User: A valine near the start of the toxin RelG offers its backbone for hydrogen bonding, on a strand beside a helix. This nanobody is modelled against that site.

RelG, the target: MTYAVKIASKAQKELKKVSSPYQKKIVNAIKELAVNPMPIGVKKLKGQINQYRIRVADYRVIYEVHGAEMIILVIKVGHRQSVYQR

The starting binder: EVQLVESGGGLVQPGGSLRLSCAASGFSFSNNVSIGWVRRAPGKGEELVAYIYAPFSPTDYADSVKGRFTISADISKNTAYLQMNSLRVEDTAVYYCAKTDGLGNYIFDHWGQGTLVTVSS

Predicted structure:
Amino acid sequence: MTYAVKIASKAQKELKKVSSPYQKKIVNAIKELAVNPMPIGVKKLKGQINQYRIRVADYRVIYEVHGAEMIILVIKVGHRQSVYQR
Amino acid sequence: EVQLVESGGGLVQPGGSLRLSCAASGFSFSNNVSIGWVRRAPGKGEELVAYIYAPFSPTDYADSVKGRFTISADISKNTAYLQMNSLRVEDTAVYYCAKTDGLGNYIFDHWGQGTLVTVSS
């Protein structure tokens, strides 16, 4: 079984602002979470249950792993300097 | 009720082109949905030939059709398309449109009835 990966509405808006070469790299990295929700270099975020972060170039993708439902929900996408400000 | 209705199949000569359409109802392409075109040829298993996740349009193609087939989606019409160029006899198959929830999920939960494409002299 693989996870179903969904991108929350806010993260979709954030991702649409990313330039085309990096947008494709980010979407491909998100797609791979369906097979491997804990890729090399993942960081579990402190203070939040089931939230994780991966790096794609200068961008960060924050997502939740819902193991019981087999769902990965991407909640935030942003440049490393701004992903935590909003 | 989720429905997928394929159209555009038919008889075409080798080297020709066809465009298949998949009109969807009961869900929106903007809501974390992926669409696949799957074909089944006589004596062969099923082959996922093209896959798209709207709204970001990341696409995947089987090696057998890469460079010849293009999948696209029109969100305002809730319709996906498969443009098939440089058709070969080996492309003869029933073509199904299928949907799944989310990106990277290849377990399709709803299927159309299929449209026949015959490539023959």

Where do they meet?

Reply: Every structure and outcome here is a computed expectation, not a measurement, and real binding may differ. Numbering is sequential along each chain, with no antibody scheme. The binder's N32 in CDR1 meets RelG's strand, Y53, F56 and P58 in CDR2 cover RelG's I7 and nearby helical residues, and D60 forms a salt bridge with RelG's K31. In CDR3, L103 pairs its backbone with that valine, V5.

User: The binder's N32 rests against RelG's K6 and hydrogen-bonds to its I7 backbone, while I107 has no steady contact. Is N32S/I107E bad news for binding?

Reply: Yes, predicted binding is worse, and the variant has no reliable placement. Either edit could be responsible. The start remains the running best.

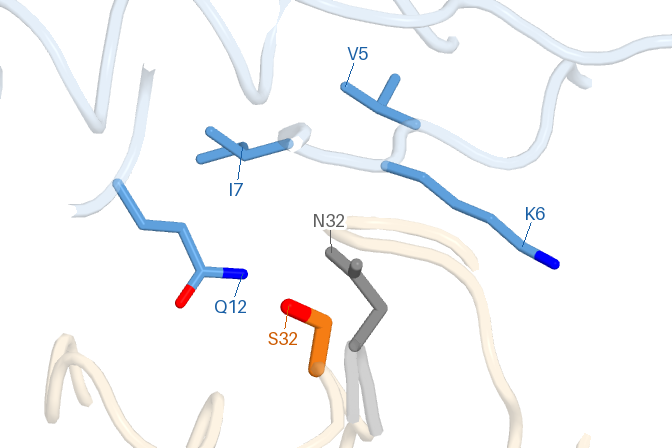
N32S laid onto the earlier pose near RelG's K6 and I7, with the old side chain gray, the new one orange and target residues blue. In every panel, a dashed line is a polar contact in that particular model; some don't hold up in repeat predictions, and the text doesn't count them.

User: The binder's L103 pairs with RelG's V5 and leans on its K31. Does N32S/L103I favour binding or disfavour it?

Reply: Disfavours it, in the prediction. The binder's position becomes uncertain, perhaps because two contacts with RelG's strand change together.

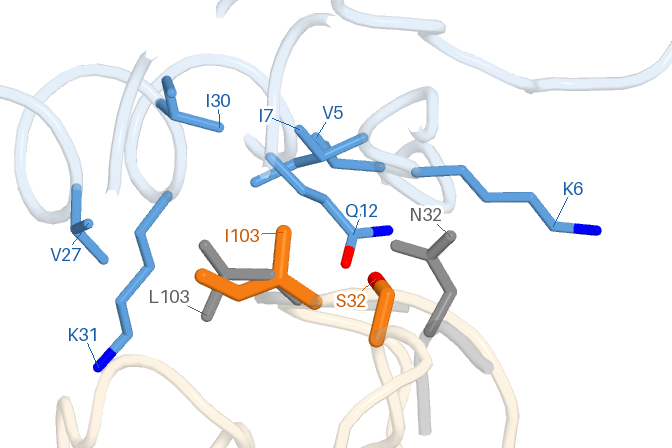
L103I and N32S beside RelG's V5, K6, I7 and K31.

User: The binder's F56 sits among RelG's Q12, L15, K16 and V27. Is F56Q harmful or helpful to the complex?

Reply: Harmful, as modelled, with no dependable pose. Glutamine probably cannot replace a broad nonpolar ring against leucine, valine and the carbon chain of lysine.

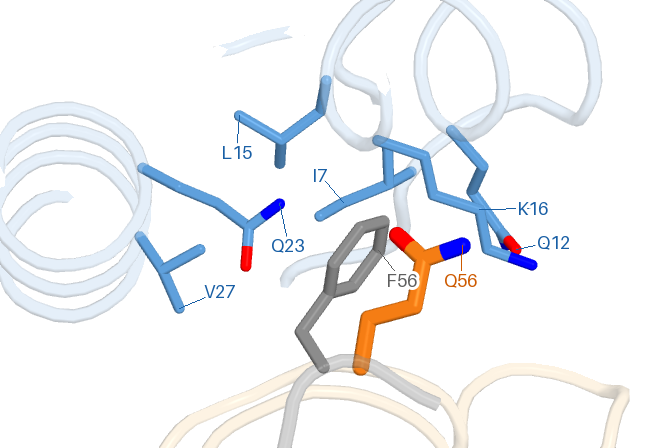
F56Q laid onto the earlier pose among RelG's Q12, L15, K16 and V27.

User: The binder's Y106 only grazes RelG's K31. Is Y106F bad news?

Reply: Yes, the prediction worsens and the docking is uncertain. Only a hydroxyl is removed, which suggests that a polar tip is useful near that lysine.

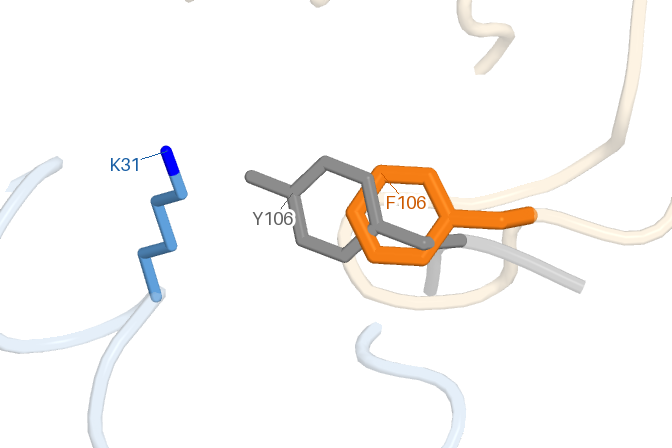
Y106F beside RelG's K31.

User: The binder's P58 lies against RelG's V27, and I107 has no regular partner. Does P58T/I107E favour binding?

Reply: It is predicted to disfavour it. No clear arrangement emerges, so contacts cannot separate the lost proline from the added charge.

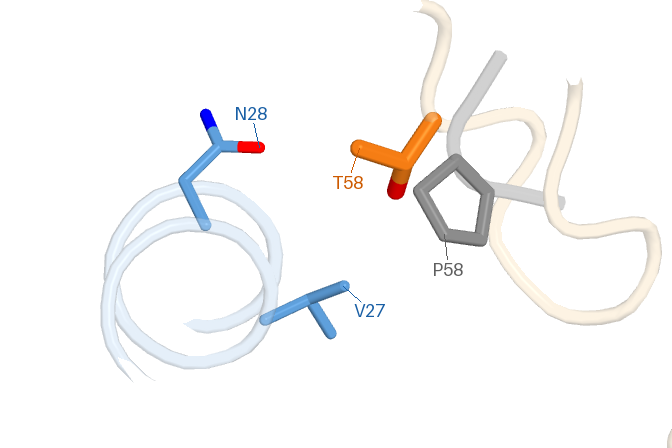
P58T near RelG's V27 and N28.

User: The binder's G102 brushes RelG's V5 and K6. Is G102A harmful or helpful?

Reply: Harmful in the model, which cannot place the variant reliably. Glycine's small size or backbone freedom may let the neighbouring L103 pair with RelG's strand.

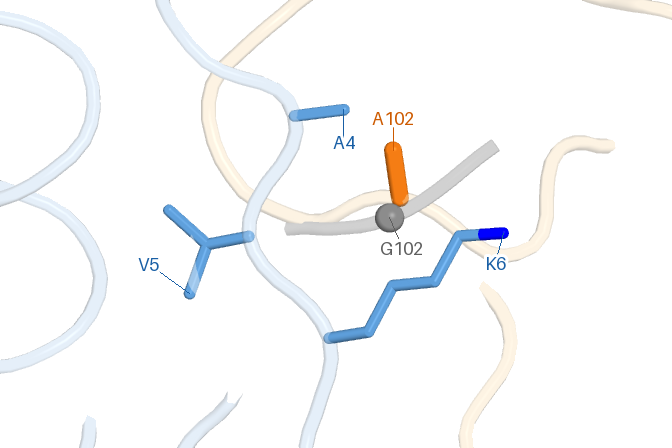
G102A beside RelG's A4, V5 and K6.

User: The binder's P55 just reaches RelG's Q12. Is P55N bad news?

Reply: No, it's good news for predicted binding, and the variant becomes the running best. N55 hydrogen-bonds to RelG's Q12 and, through its backbone, to RelG's K16. These polar contacts plausibly explain the gain.

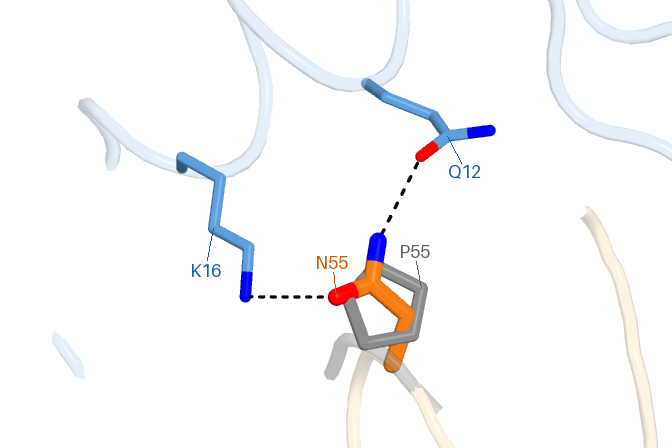
P55N beside RelG's Q12 and K16.

User: The binder's S30 skims RelG's Q12, while L103 pairs with RelG's V5 and now touches its I30 and K31. Does S30R/L103Y favour binding or disfavour it?

Reply: Strongly disfavours it, as computed, leaving no trustworthy pose. Tyrosine may crowd the backbone pairing, though the long, positive arginine could also be responsible.

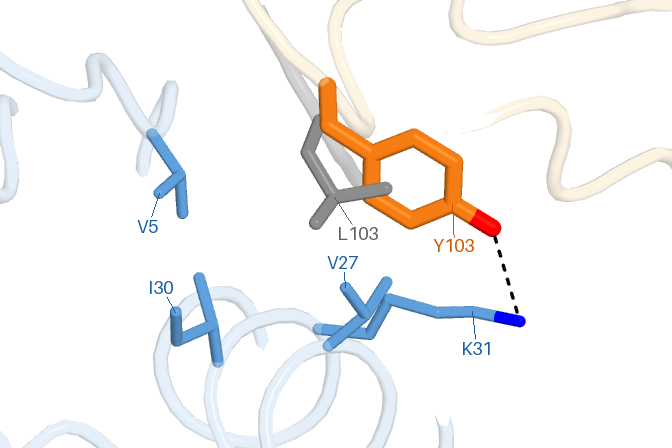
L103Y among RelG's V5, V27, I30 and K31.

User: With the binder's P58 on RelG's V27, and L103 against its V5, I30 and K31, is P58T/L103I harmful or helpful?

Reply: Helpful, by prediction, and both edits are carried forward. T58 keeps the contact with RelG's V27. I103 retains the backbone bond and the K31 contact, but nestles against RelG's V5 instead of I30. Branching near the backbone may suit that strand, although neither edit is isolated.

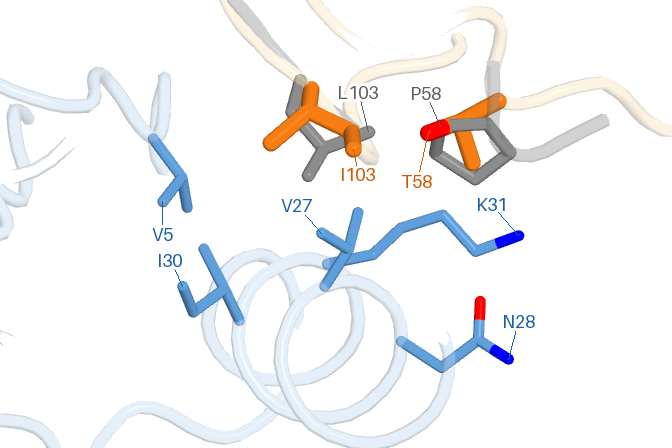
L103I and P58T beside RelG's V5, V27 and K31.

User: The binder's N31 has no steady partner, and N32 still meets RelG's K6 and I7. Is N31D/N32S bad news?

Reply: Yes, modelled binding is worse. S32 keeps both contacts and adds a hydrogen bond to RelG's Q12, but the binder's F56 loses its contact with that residue. The new bond may not repay the lost packing.

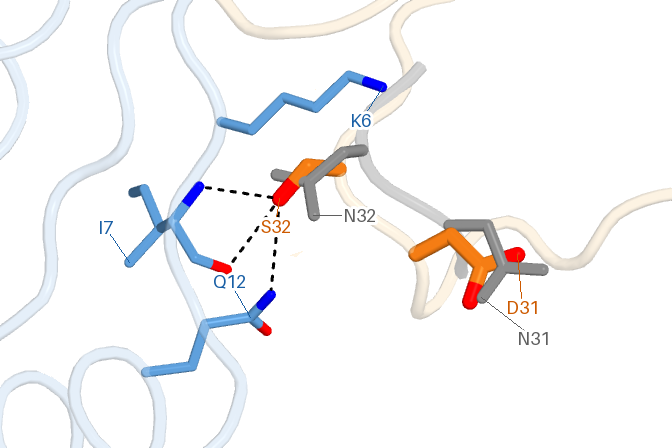
N32S and N31D near RelG's K6, I7 and Q12.

User: The binder's N55 hydrogen-bonds to RelG's Q12, while T100 and I107 make no lasting contact. Does N55P/T100S/I107E favour binding?

Reply: It favours predicted binding, giving a new running best. The restored P55 makes a backbone hydrogen bond to RelG's K16, S100 has no steady contact, and E107 brushes RelG's M1 and T2. The binder's Y51 also settles against RelG's K31. The interface may have shifted favourably, but no single edit can take the credit.

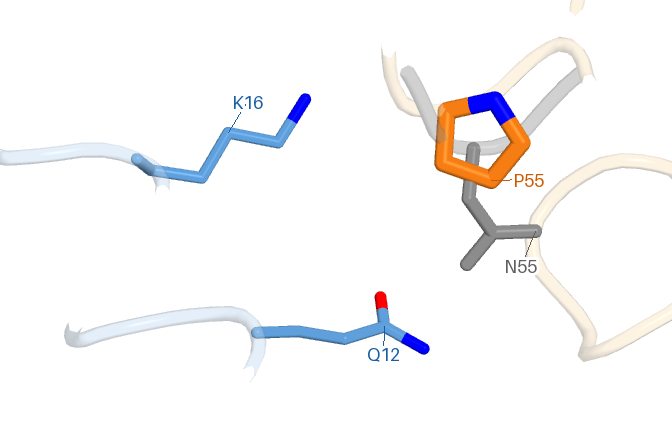
N55P beside RelG's Q12 and K16.

User: The binder's F29 has no stable contact with RelG. Is F29L harmful or helpful?

Reply: Helpful in the prediction, so it is kept. L29 has no steady partner either, so contacts don't explain the gain. It might alter how CDR1 sits.

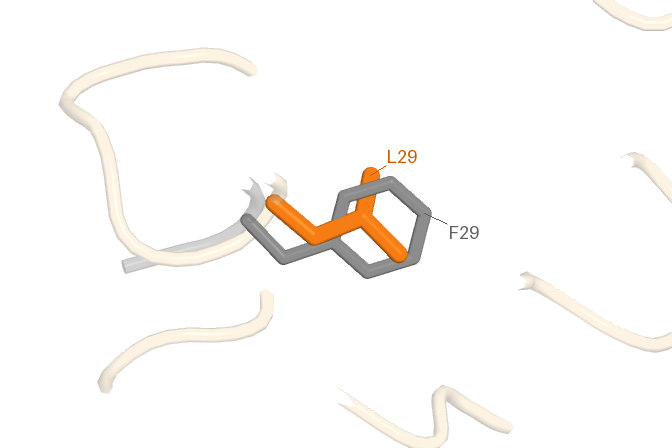
F29L, with no RelG residue close enough to draw.

User: The binder's S28 has no regular partner, and N32 holds RelG's K6 and I7. Is S28T/N32S bad news?

Reply: Yes, expected binding falls. T28 gains no contact and S32 keeps those of asparagine, leaving the loss unexplained.

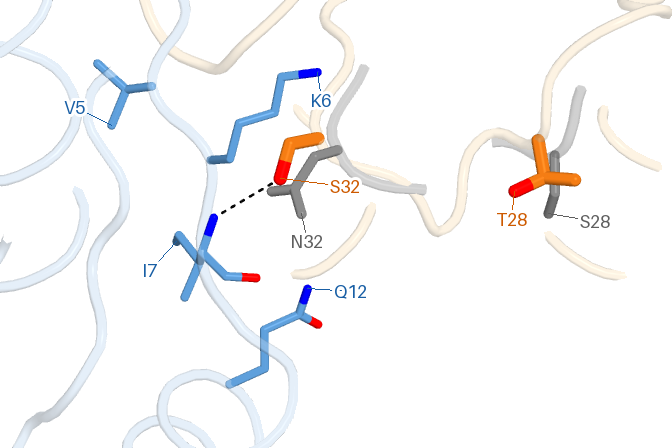
N32S and S28T with RelG's K6, I7 and Q12.

User: The binder's N31 still lacks a partner, and N32 still meets RelG's K6 and I7. Does N31D/N32S favour binding on this running best?

Reply: Here it is predicted to favour it, and both edits stay. D31 makes no steady contact, and S32 keeps both of asparagine's, this time without bonding to RelG's Q12. The binder's Y53 gains contact with RelG's V27, and I103 with RelG's I7. The same pair lost earlier, so its effect apparently depends on the edits adopted in between.

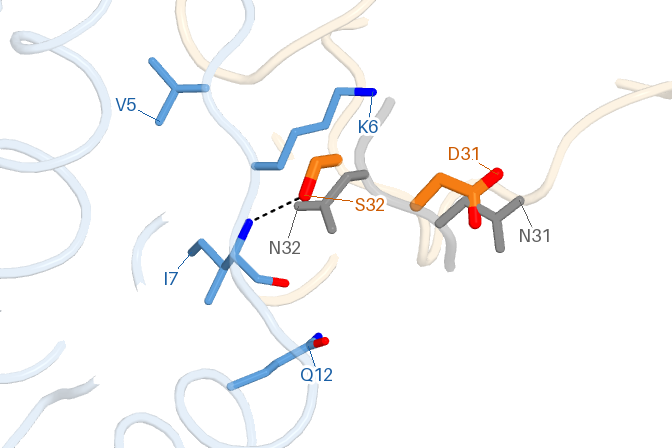
N32S and N31D near RelG's V5, K6, I7 and Q12.

User: The binder's G102 grazes RelG's A4 and V5, while I103 pairs with that valine and touches RelG's I7 and K31. Is G102P/I103L harmful or helpful?

Reply: Very harmful, as modelled, with no credible placement. Leucine supported the pairing in earlier designs, so suspicion falls on proline stiffening the loop, though it is not tested alone.

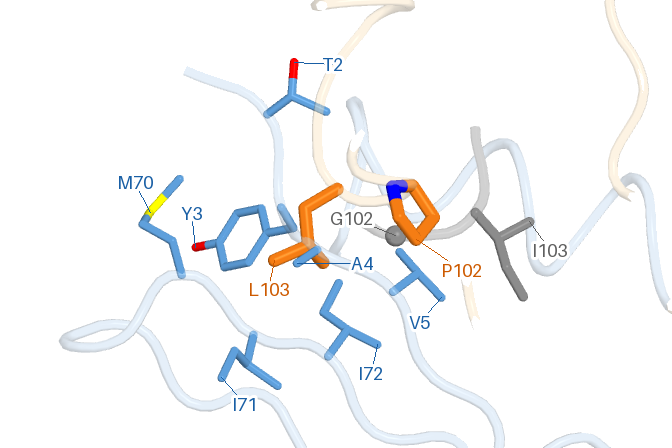
I103L and G102P laid onto the earlier pose near RelG's Y3, A4 and V5.

User: The binder's D101 now forms a salt bridge with RelG's K6. Is D101Q bad news?

Reply: Yes, very bad news for predicted binding. The pose becomes uncertain, probably because the longer, neutral glutamine cannot supply the charge that pairs with lysine.

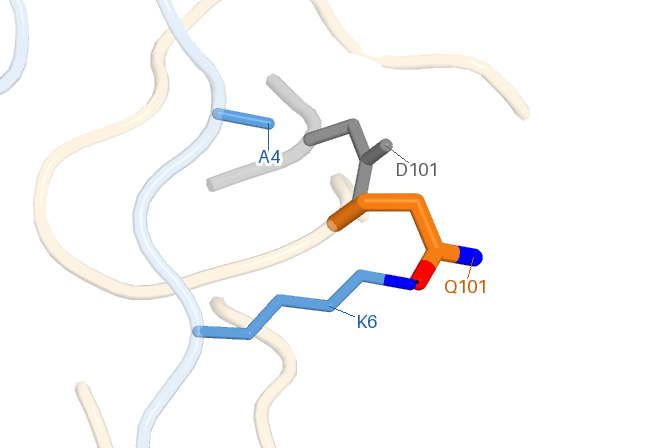
D101Q beside RelG's A4 and K6.

User: The binder's G102 skims RelG's A4 and V5, N105 rests on its T2, and Y106 hydrogen-bonds to its K31. Does G102M/N105K/Y106R favour binding or disfavour it?

Reply: Heavily disfavours it in the model, and no reliable complex emerges. Bulk replacing glycine and two positive charges facing a lysine-rich site are both plausible causes.

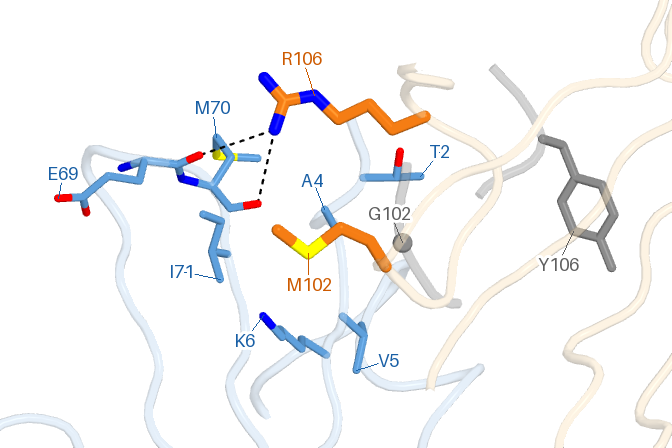
G102M and Y106R with RelG's T2, A4, V5 and K6.

User: The binder's F56 spans RelG's Q12, L15, K16, Q23 and V27, T58 touches that same V27, and I103 meets RelG's V5, I7 and K31. Is F56Q/T58L/I103W harmful or helpful?

Reply: Severely harmful, by prediction, with the docking unresolved. F56Q already lost alone, and tryptophan may be too large beside the strand, but their shares cannot be separated from that of T58L.

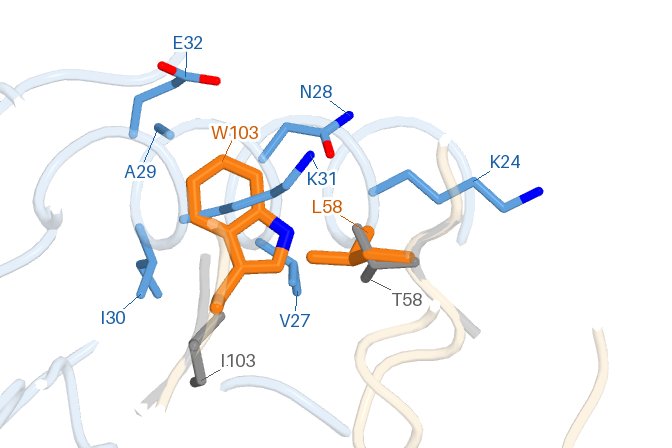
I103W and T58L laid onto the earlier pose near RelG's V27, N28, I30 and K31.

User: The binder's E107 now hydrogen-bonds to RelG's T2. Is E107Y bad news?

Reply: Yes, computed binding is far worse, and the variant has no dependable position. A bulky ring probably cannot reproduce the carboxylate's bond near RelG's N-terminus.

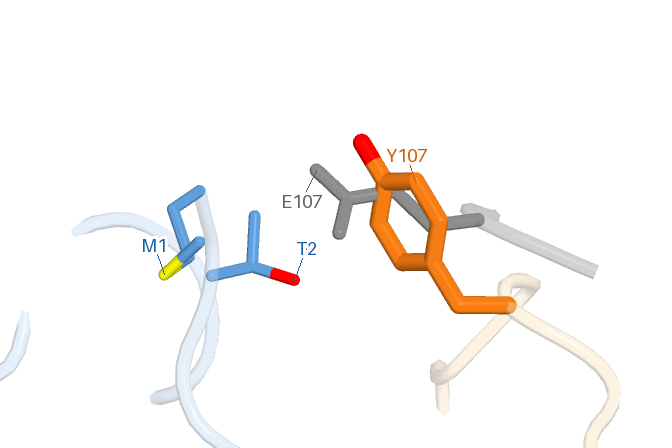
E107Y beside RelG's M1 and T2.

User: Which design is best overall?

Reply: The one carrying F29L/N31D/N32S/P58T/T100S/L103I/I107E. It is predicted to bind far better than the start, with a confidently modelled interface.

Its sequence: EVQLVESGGGLVQPGGSLRLSCAASGFSLSDSVSIGWVRRAPGKGEELVAYIYAPFSTTDYADSVKGRFTISADISKNTAYLQMNSLRVEDTAVYYCAKSDGIGNYEFDHWGQGTLVTVSS

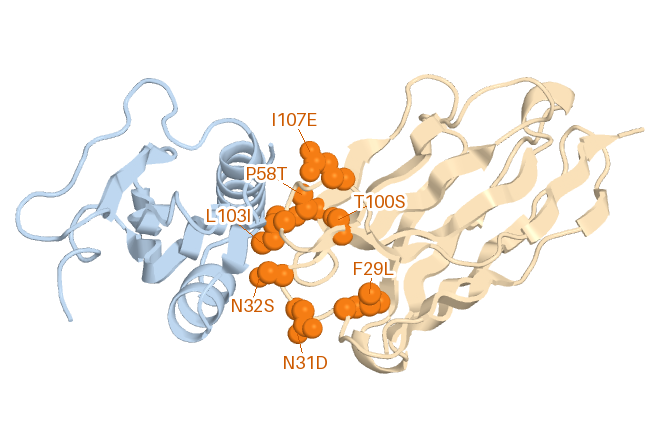
The final complex, with RelG pale blue, the binder pale orange and side chains that differ from the start as orange spheres.

User: What does RelG want from a binder?

Reply: Along RelG's strand, the predictions favour a binder with an acidic D101 facing the target's K6, a glycine at 102, and an aliphatic I103 whose backbone pairs with the target's V5. The binder's N105 and acidic E107 engage RelG's T2, while a small polar residue at 32 bonds to RelG's I7 backbone, with serine's success depending on the surrounding edits.

On the helical side, they favour the binder's aromatic F56 against RelG's L15 and V27, supported by Y53 and T58. The binder's Y51 and Y106 meet RelG's K31, and the hydroxyl of Y106 appears worth keeping.

They argue against glutamine at binder position 56 and against removing the acids at 101 and 107. Every variant enlarging G102, putting an aromatic ring at 103 or adding lysine or arginine is also predicted to bind worse, although most of that evidence comes from combined edits.